# Editing a nanobody against a Deinococcus histidine kinase

The starting design was a 121-residue nanobody with no reliably predicted way of sitting on its target, a histidine kinase from Deinococcus. All structures and binding changes described here were computed, not observed.

Target sequence: MSAAPFHLLLVEDELADALLFQDMLAEQDQDITVHHVQNGQEALDFLTRPDQTSRPHLIVLDLNMPIMNGHEFLERVKAIPEVRSIPVLVLSTSEHPSDIHRAYDQQVSGYVVKPGNYQEYMHVLETIRAYWRGLVRLPSLEEVIRGRVGS

Starting nanobody: QWQLVESGGGLVQAGGSLRLSCTASGFPYHIYAMGWYRQTAGNEREWVALISTRGITLYADSVKGRFTISRDNAKNTVYLQMNSLKPEDTAVYYCTADWPTSGSFRGEQYWGQGTPVTVSS

Predicted starting complex, target first:
């Protein structure tokens, strides 16, 4: 019996990159469910769906996207009480200190620079899986609501 | 030296089916993803379907349930089974091959010459 599925929301506009991400992660852990959206607006629509059947445990976010960029998305998602506690991990090509600083000002849980080669990227994804799936405890909506009312 | 050879396009009546194929040859690299885009006259190319070497697939919403992508890794060949065709599916269909490069995670994308598909009403 596998453990409960781990749900990851991938916000990535480049389809081949999204496919590579999903393929590499599935090789490492088949109990991770990846939901892929192509921009910040699609991510917001997914997170605010009324059915609430699949709240992601982690959001992996590319900052440079058309339509609604990653900084715009961060501003919006962190203003919504039901979803602002979901950790956001930035996965970006930018090493610029101002991009990093801005992302942390917007309360991201981490900033990872995309490596330039395939083998380093596999290692990055293994590290993300091991930490977020295997090591840390993550809040649930029920736990967040319980904590707010003075648990 | 590198080439993508598409086949299977043509004229079909609405509600009919076509099967496109595309064979990659001469590539010195591992091709990570293969797939299909399409382009109608006067419009940008739009994504249709992609498949990885492990068989993970992505489909555009407009074709889900009607199109099936598959891949034969031994032949470096990708297939697109197109069922329940509509006049809106009329386009030139381009085979693509993707692979990462040393300088960029996003990699390079190679394109075939395209195979026209016409769906008559």

Residues are numbered sequentially along each chain, not by an antibody scheme, and all edits were made in the binder.

## His30Ser and Ser104Glu

Swapped into the starting design, His30Ser and Ser104Glu greatly boosted predicted binding, and a defined pose emerged. In CDR3, Glu104 hydrogen-bonded to target Asn117 and paired backbone to backbone with target Gly116, while Ser30 in CDR1 made no consistent contact. That suggested a role for Glu104, though neither edit was tested alone. This variant became the parent sequence.

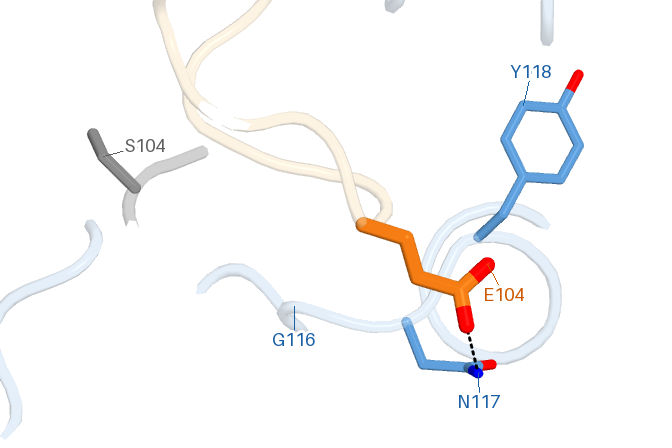
Ser104Glu beside target Gly116, Asn117 and Tyr118, with the old side chain gray, the new one orange and target residues blue. These views use one predicted model apiece and draw its polar contacts as dashes; the text counts only contacts that most of the models share.

## Arg54His and Pro100Tyr

Arg54His with Pro100Tyr was worth a look, because it sharply impaired modelled binding. Arg54 in CDR2 had rested against target Asp23 and Glu27, and Pro100 in CDR3 against target Ala16, Asp17 and Leu20. The pose became uncertain, perhaps through loss of proline's compact, rigid ring. The parent sequence was kept.

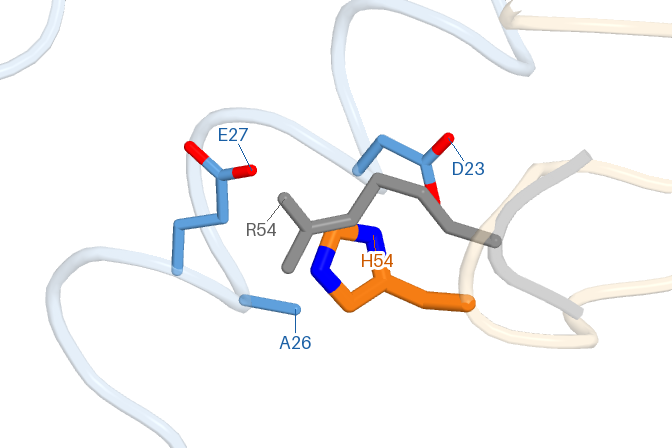
Arg54His beside target Asp23, Ala26 and Glu27.

## Tyr32Asp and Leu58Phe

Tyr32Asp and Leu58Phe meant a probable large impairment, with no dependable pose. Tyr32 in CDR1 had touched target Leu20 and hydrogen-bonded to target Asp23, which an aspartate might repel. In CDR2, phenylalanine may have fitted poorly where Leu58 had met target Leu15, Leu19 and His36.

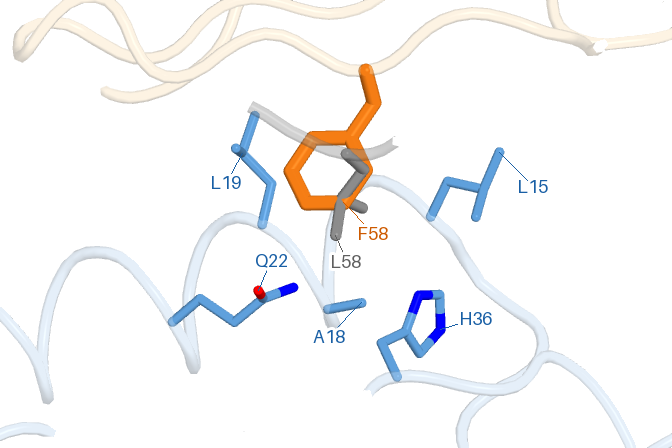
Leu58Phe beside target Leu15, Leu19 and His36.

## Pro100Leu and Gly103Leu

Introduced into the parent sequence, Pro100Leu and Gly103Leu severely weakened predicted binding and left the pose unresolved. Gly103 had only grazed target Leu20, Pro115 to Tyr118, and Tyr121. Replacing both proline and glycine may have reshaped CDR3.

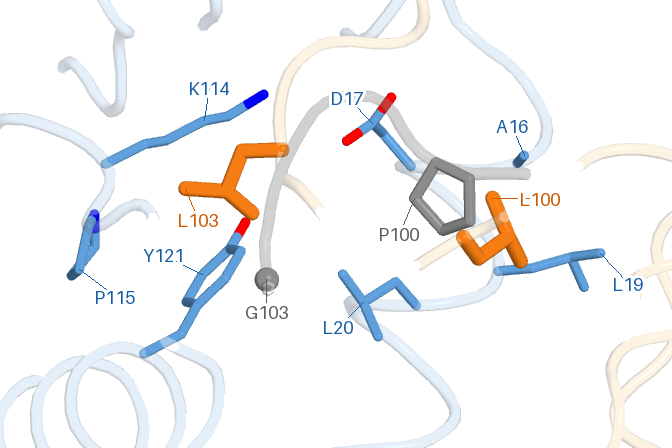
Pro100Leu and Gly103Leu on the parent pose, near target Asp17, Leu20 and Tyr121.

## Pro100Tyr and Gly107Lys

Pro100Tyr with Gly107Lys was notable for a steep fall in computed binding. Tyr100 met target Tyr118 instead of proline's helical patch, and position 107 remained without a stable contact. Despite some new contacts elsewhere, binder Tyr32 and Trp47 lost their hydrogen bonds to target Asp23 and Gln38, respectively.

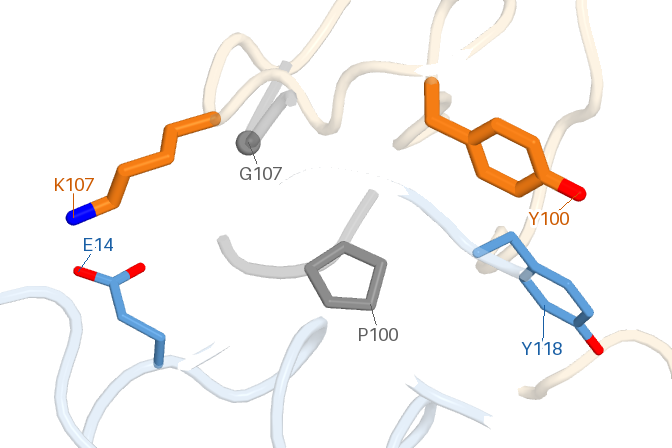
Pro100Tyr and Gly107Lys with target Glu14 and Tyr118.

## Ser102Pro and Gly103Thr

For Ser102Pro and Gly103Thr, the prediction was a large impairment and no settled pose. Ser102 had hydrogen-bonded to target Asp17 through both backbone and side chain. Proline has neither an amide hydrogen nor a hydroxyl, a plausible cause, although the threonine's share was unknown.

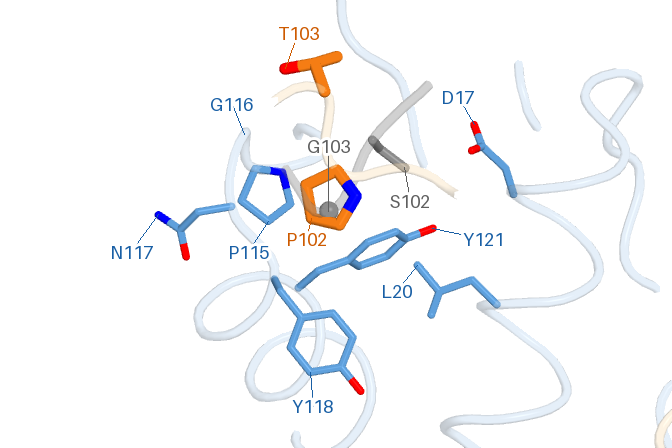
Ser102Pro and Gly103Thr near target Asp17, Leu20 and Tyr118.

## Leu58Val and Gly103Ser

Placed in the parent sequence, Leu58Val and Gly103Ser greatly reduced expected binding, and the binder could not be positioned reliably. The shorter valine may have fallen short of target Leu15, Leu19 and His36, or serine may have disturbed CDR3.

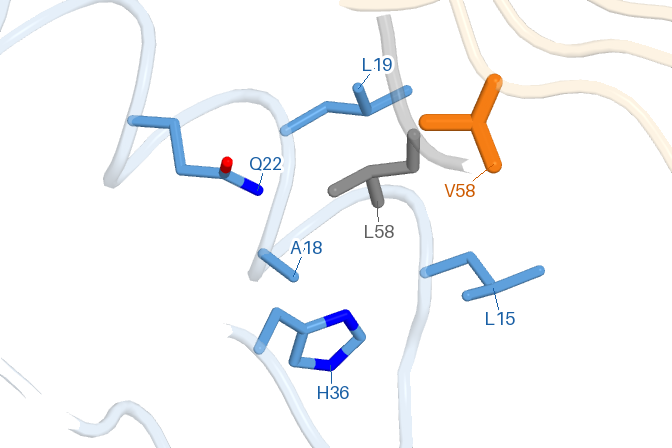
Leu58Val beside target Leu15, Leu19 and His36.

## Gly103Asp and Phe105Tyr

Gly103Asp with Phe105Tyr deserved attention, because it badly impaired predicted binding. Asp103 only brushed target Gly116, and Tyr105 lost the phenylalanine's contact with target Leu20. Added polarity may have suited this partly hydrophobic surface poorly.

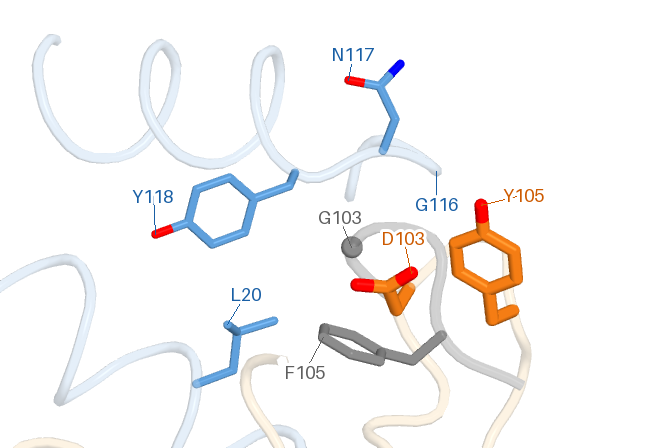
Gly103Asp and Phe105Tyr near target Leu20 and Gly116.

## Arg54Tyr and Gly103Gln

Arg54Tyr and Gly103Gln were a probable wash. Gln103 lay against target Leu20 and hydrogen-bonded to the backbone of target Pro115 and Tyr118, while binder Tyr32 and Ser102 also gained contacts. However, Tyr54 kept target Asp23 but not Glu27, and binder Trp47 lost its packing against target Gln38. Gains and losses may have cancelled, and the parent sequence stayed.

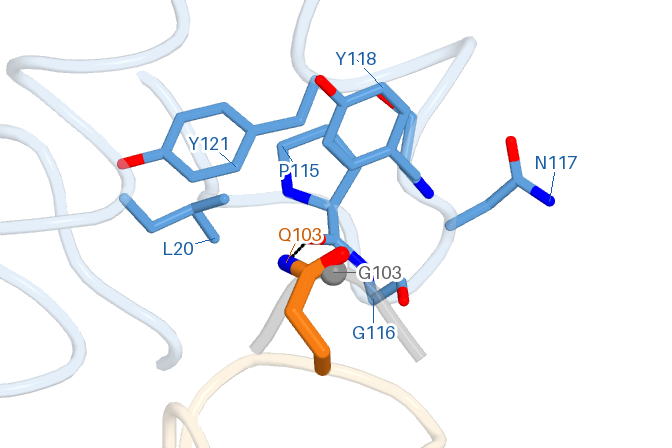
Gly103Gln among target Leu20, Pro115 and Tyr118.

## Pro100Tyr and Gly103Thr

Swapped into the parent sequence, Pro100Tyr and Gly103Thr sharply lowered modelled binding and gave no clear pose. Tyrosine was plausibly a poor fit for proline's seat on target Ala16, Asp17 and Leu20.

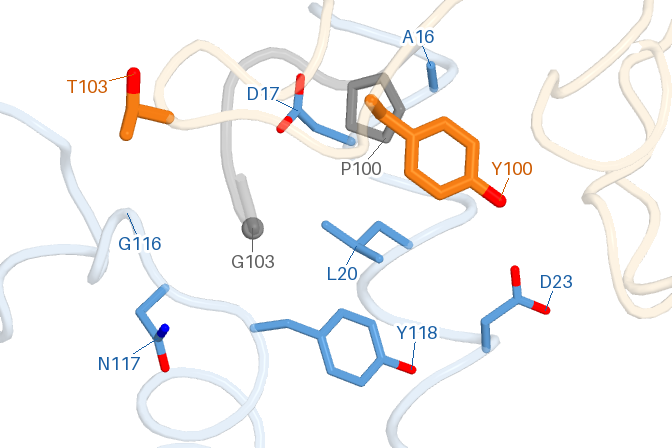
Pro100Tyr and Gly103Thr on the parent pose, near target Asp17, Leu20 and Tyr118.

## Arg54His and Gly103Thr

Arg54His with Gly103Thr was worth a look, because it improved predicted binding. Thr103 nestled against target Asn117, Tyr118 and Tyr121, which glycine had only skimmed. His54 kept target Asp23 but not Glu27, and binder Glu104 lost its backbone bond to target Gly116. The new packing plausibly outweighed those losses, though neither edit was isolated.

This variant became the parent sequence. It also suggested that Pro100Tyr and Ser102Pro had caused the damage when paired with these edits earlier.

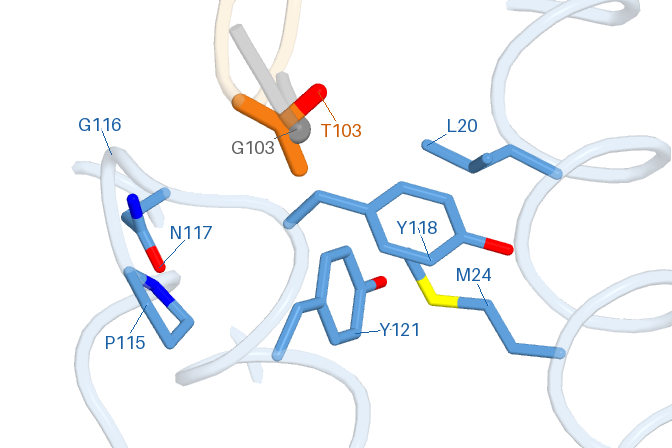
Gly103Thr among target Asn117, Tyr118 and Tyr121.

## Pro100Tyr and Glu104His

Pro100Tyr and Glu104His meant a probable large impairment against the new parent sequence, with an uncertain pose. Glu104 had lain against target Asn117 and Tyr118, hydrogen-bonding to the latter's backbone, so the pair may have loosened two CDR3 anchors at once.

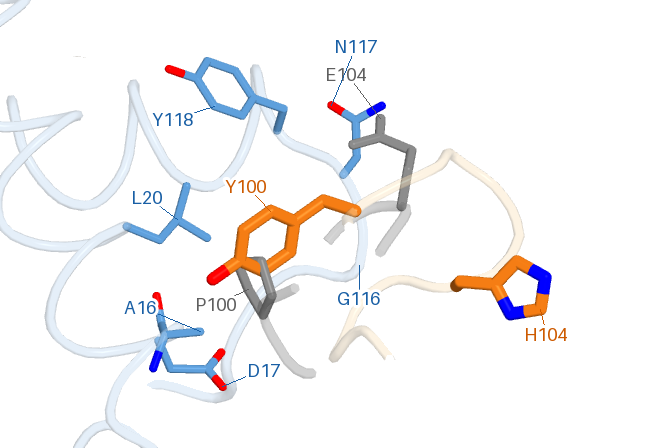
Pro100Tyr and Glu104His on the parent pose, near target Asp17, Asn117 and Tyr118.

## Thr101Ala and Thr103Ala

Introduced together, Thr101Ala and Thr103Ala greatly weakened computed binding. Ala101 kept the backbone hydrogen bond to target Asp17, but lost the side-chain bond and the contact with target Glu14. Ala103 gave up target Asn117, Tyr118 and Tyr121 for glancing contacts elsewhere. Alanine apparently offered too little at one or both positions.

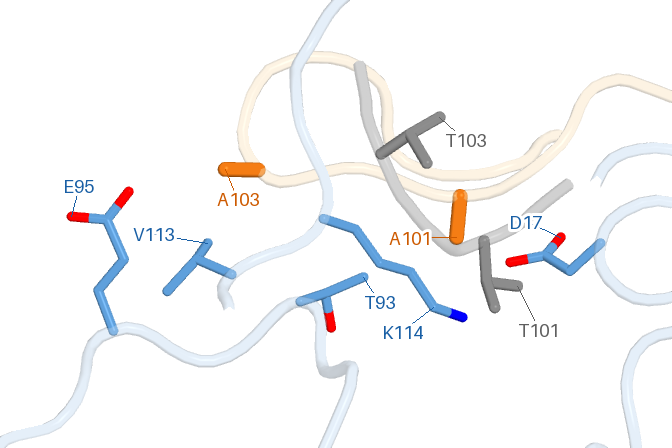
Thr101Ala and Thr103Ala with target Asp17, Thr93, Val113 and Lys114.

## Pro100Lys and Thr103Leu

Pro100Lys with Thr103Leu was notable for a large drop in predicted binding. Lys100 merely brushed target Tyr118, and Leu103 found no lasting partner. The binder moved, parting its Trp47 from target Gln38 and its Leu58 from target His36, so the CDR3 changes seemed to spread across the interface.

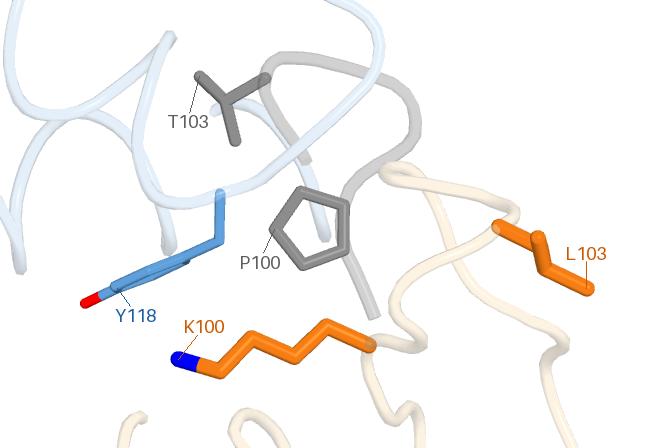
Pro100Lys and Thr103Leu with target Tyr118.

## Ala33Leu and Pro100Tyr

For Ala33Leu and Pro100Tyr, the prediction was a severe impairment without a trustworthy pose. Ala33 in CDR1 had just reached target Leu19. Leucine might have crowded it, but losing Pro100 could have been enough.

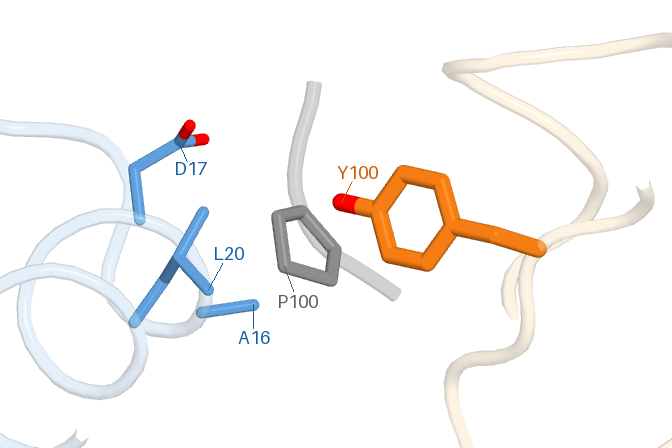
Pro100Tyr on the parent pose, beside target Ala16, Asp17 and Leu20.

## Asp98Ile and Pro100Tyr

Placed in the parent sequence, Asp98Ile and Pro100Tyr strongly impaired modelled binding. Ile98 packed against target Ala16, and Tyr100 against target Leu20 and Tyr118. The binder shifted, however, and its Tyr32 and Trp47 lost their hydrogen bonds to the target, apparently costing more than the new packing repaid.

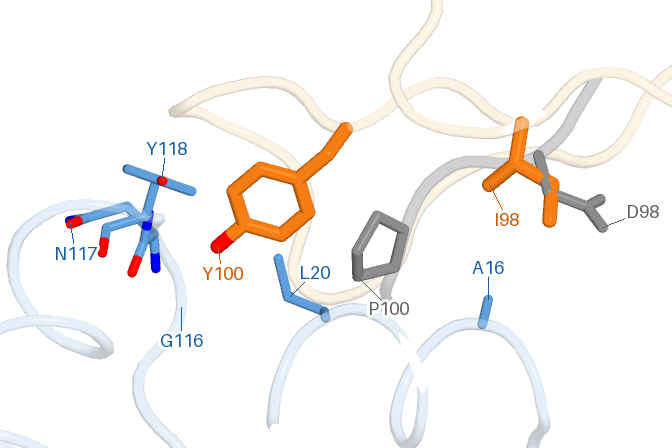
Asp98Ile and Pro100Tyr near target Ala16, Leu20 and Tyr118.

## Ile56Lys and Phe105Pro

Ile56Lys with Phe105Pro deserved attention, because it greatly reduced predicted binding and left the pose undefined. Ile56 in CDR2 had covered target Leu19, Gln22 and Asp23, whereas Phe105 only grazed target Leu20. Lysine may have spoiled that packing, or proline may have distorted CDR3.

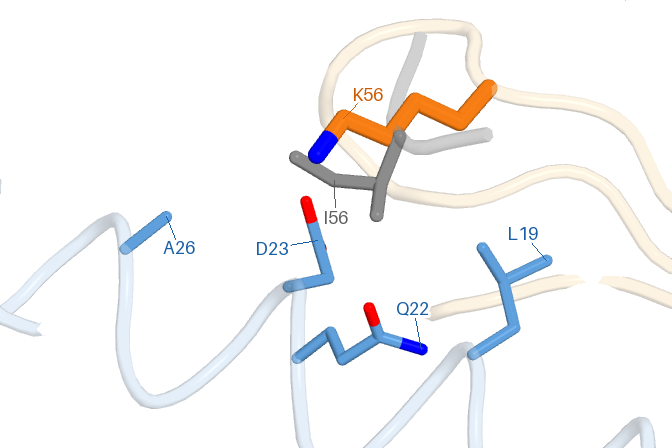
Ile56Lys beside target Leu19, Gln22 and Asp23.

## The final design and what the target wants

The best design carried His30Ser, Arg54His, Gly103Thr and Ser104Glu. It had a confidently modelled interface and was predicted to bind far better than the start.

Final nanobody: QWQLVESGGGLVQAGGSLRLSCTASGFPYSIYAMGWYRQTAGNEREWVALISTHGITLYADSVKGRFTISRDNAKNTVYLQMNSLKPEDTAVYYCTADWPTSTEFRGEQYWGQGTPVTVSS

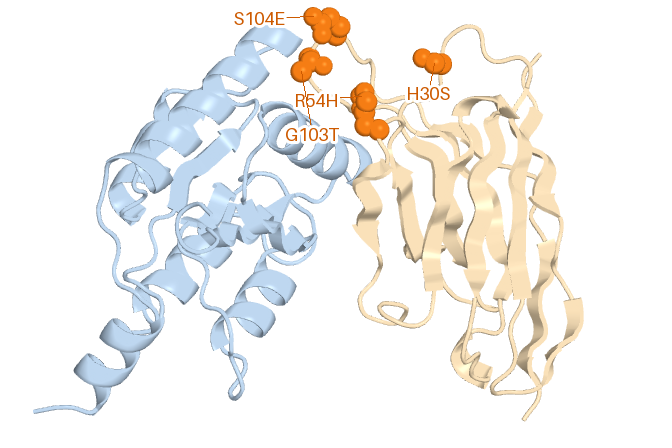
The final complex, with the target pale blue, the binder pale orange and side chains that differ from the start as orange spheres.

The predictions favored hydrophobic cover for target Leu15 and Leu19, supplied by binder Leu50, Ile56, Leu58 and framework Trp47, which also hydrogen-bonded to target Gln38. The two aspartates on that target helix took hydroxyl-bearing partners: binder Tyr32 and Ser52 for Asp23, and binder Thr101 and Ser102 for Asp17. Binder position 54 did not appear to need arginine.

In CDR3, the predictions favored proline at 100 against the helix, with threonine at 103 and glutamate at 104 against target Asn117 and Tyr118. Glutamine at 103 was tolerated alongside Tyr54.

Because edits always came in pairs, these preferences remained inferences. The most consistent warning was against replacing binder Pro100, since every variant that did so was predicted to be far worse. The predictions also disfavored pairs that removed the binder's hydroxyls at 32, 101 or 102, resized Leu58, or put a charge at 56 or 103.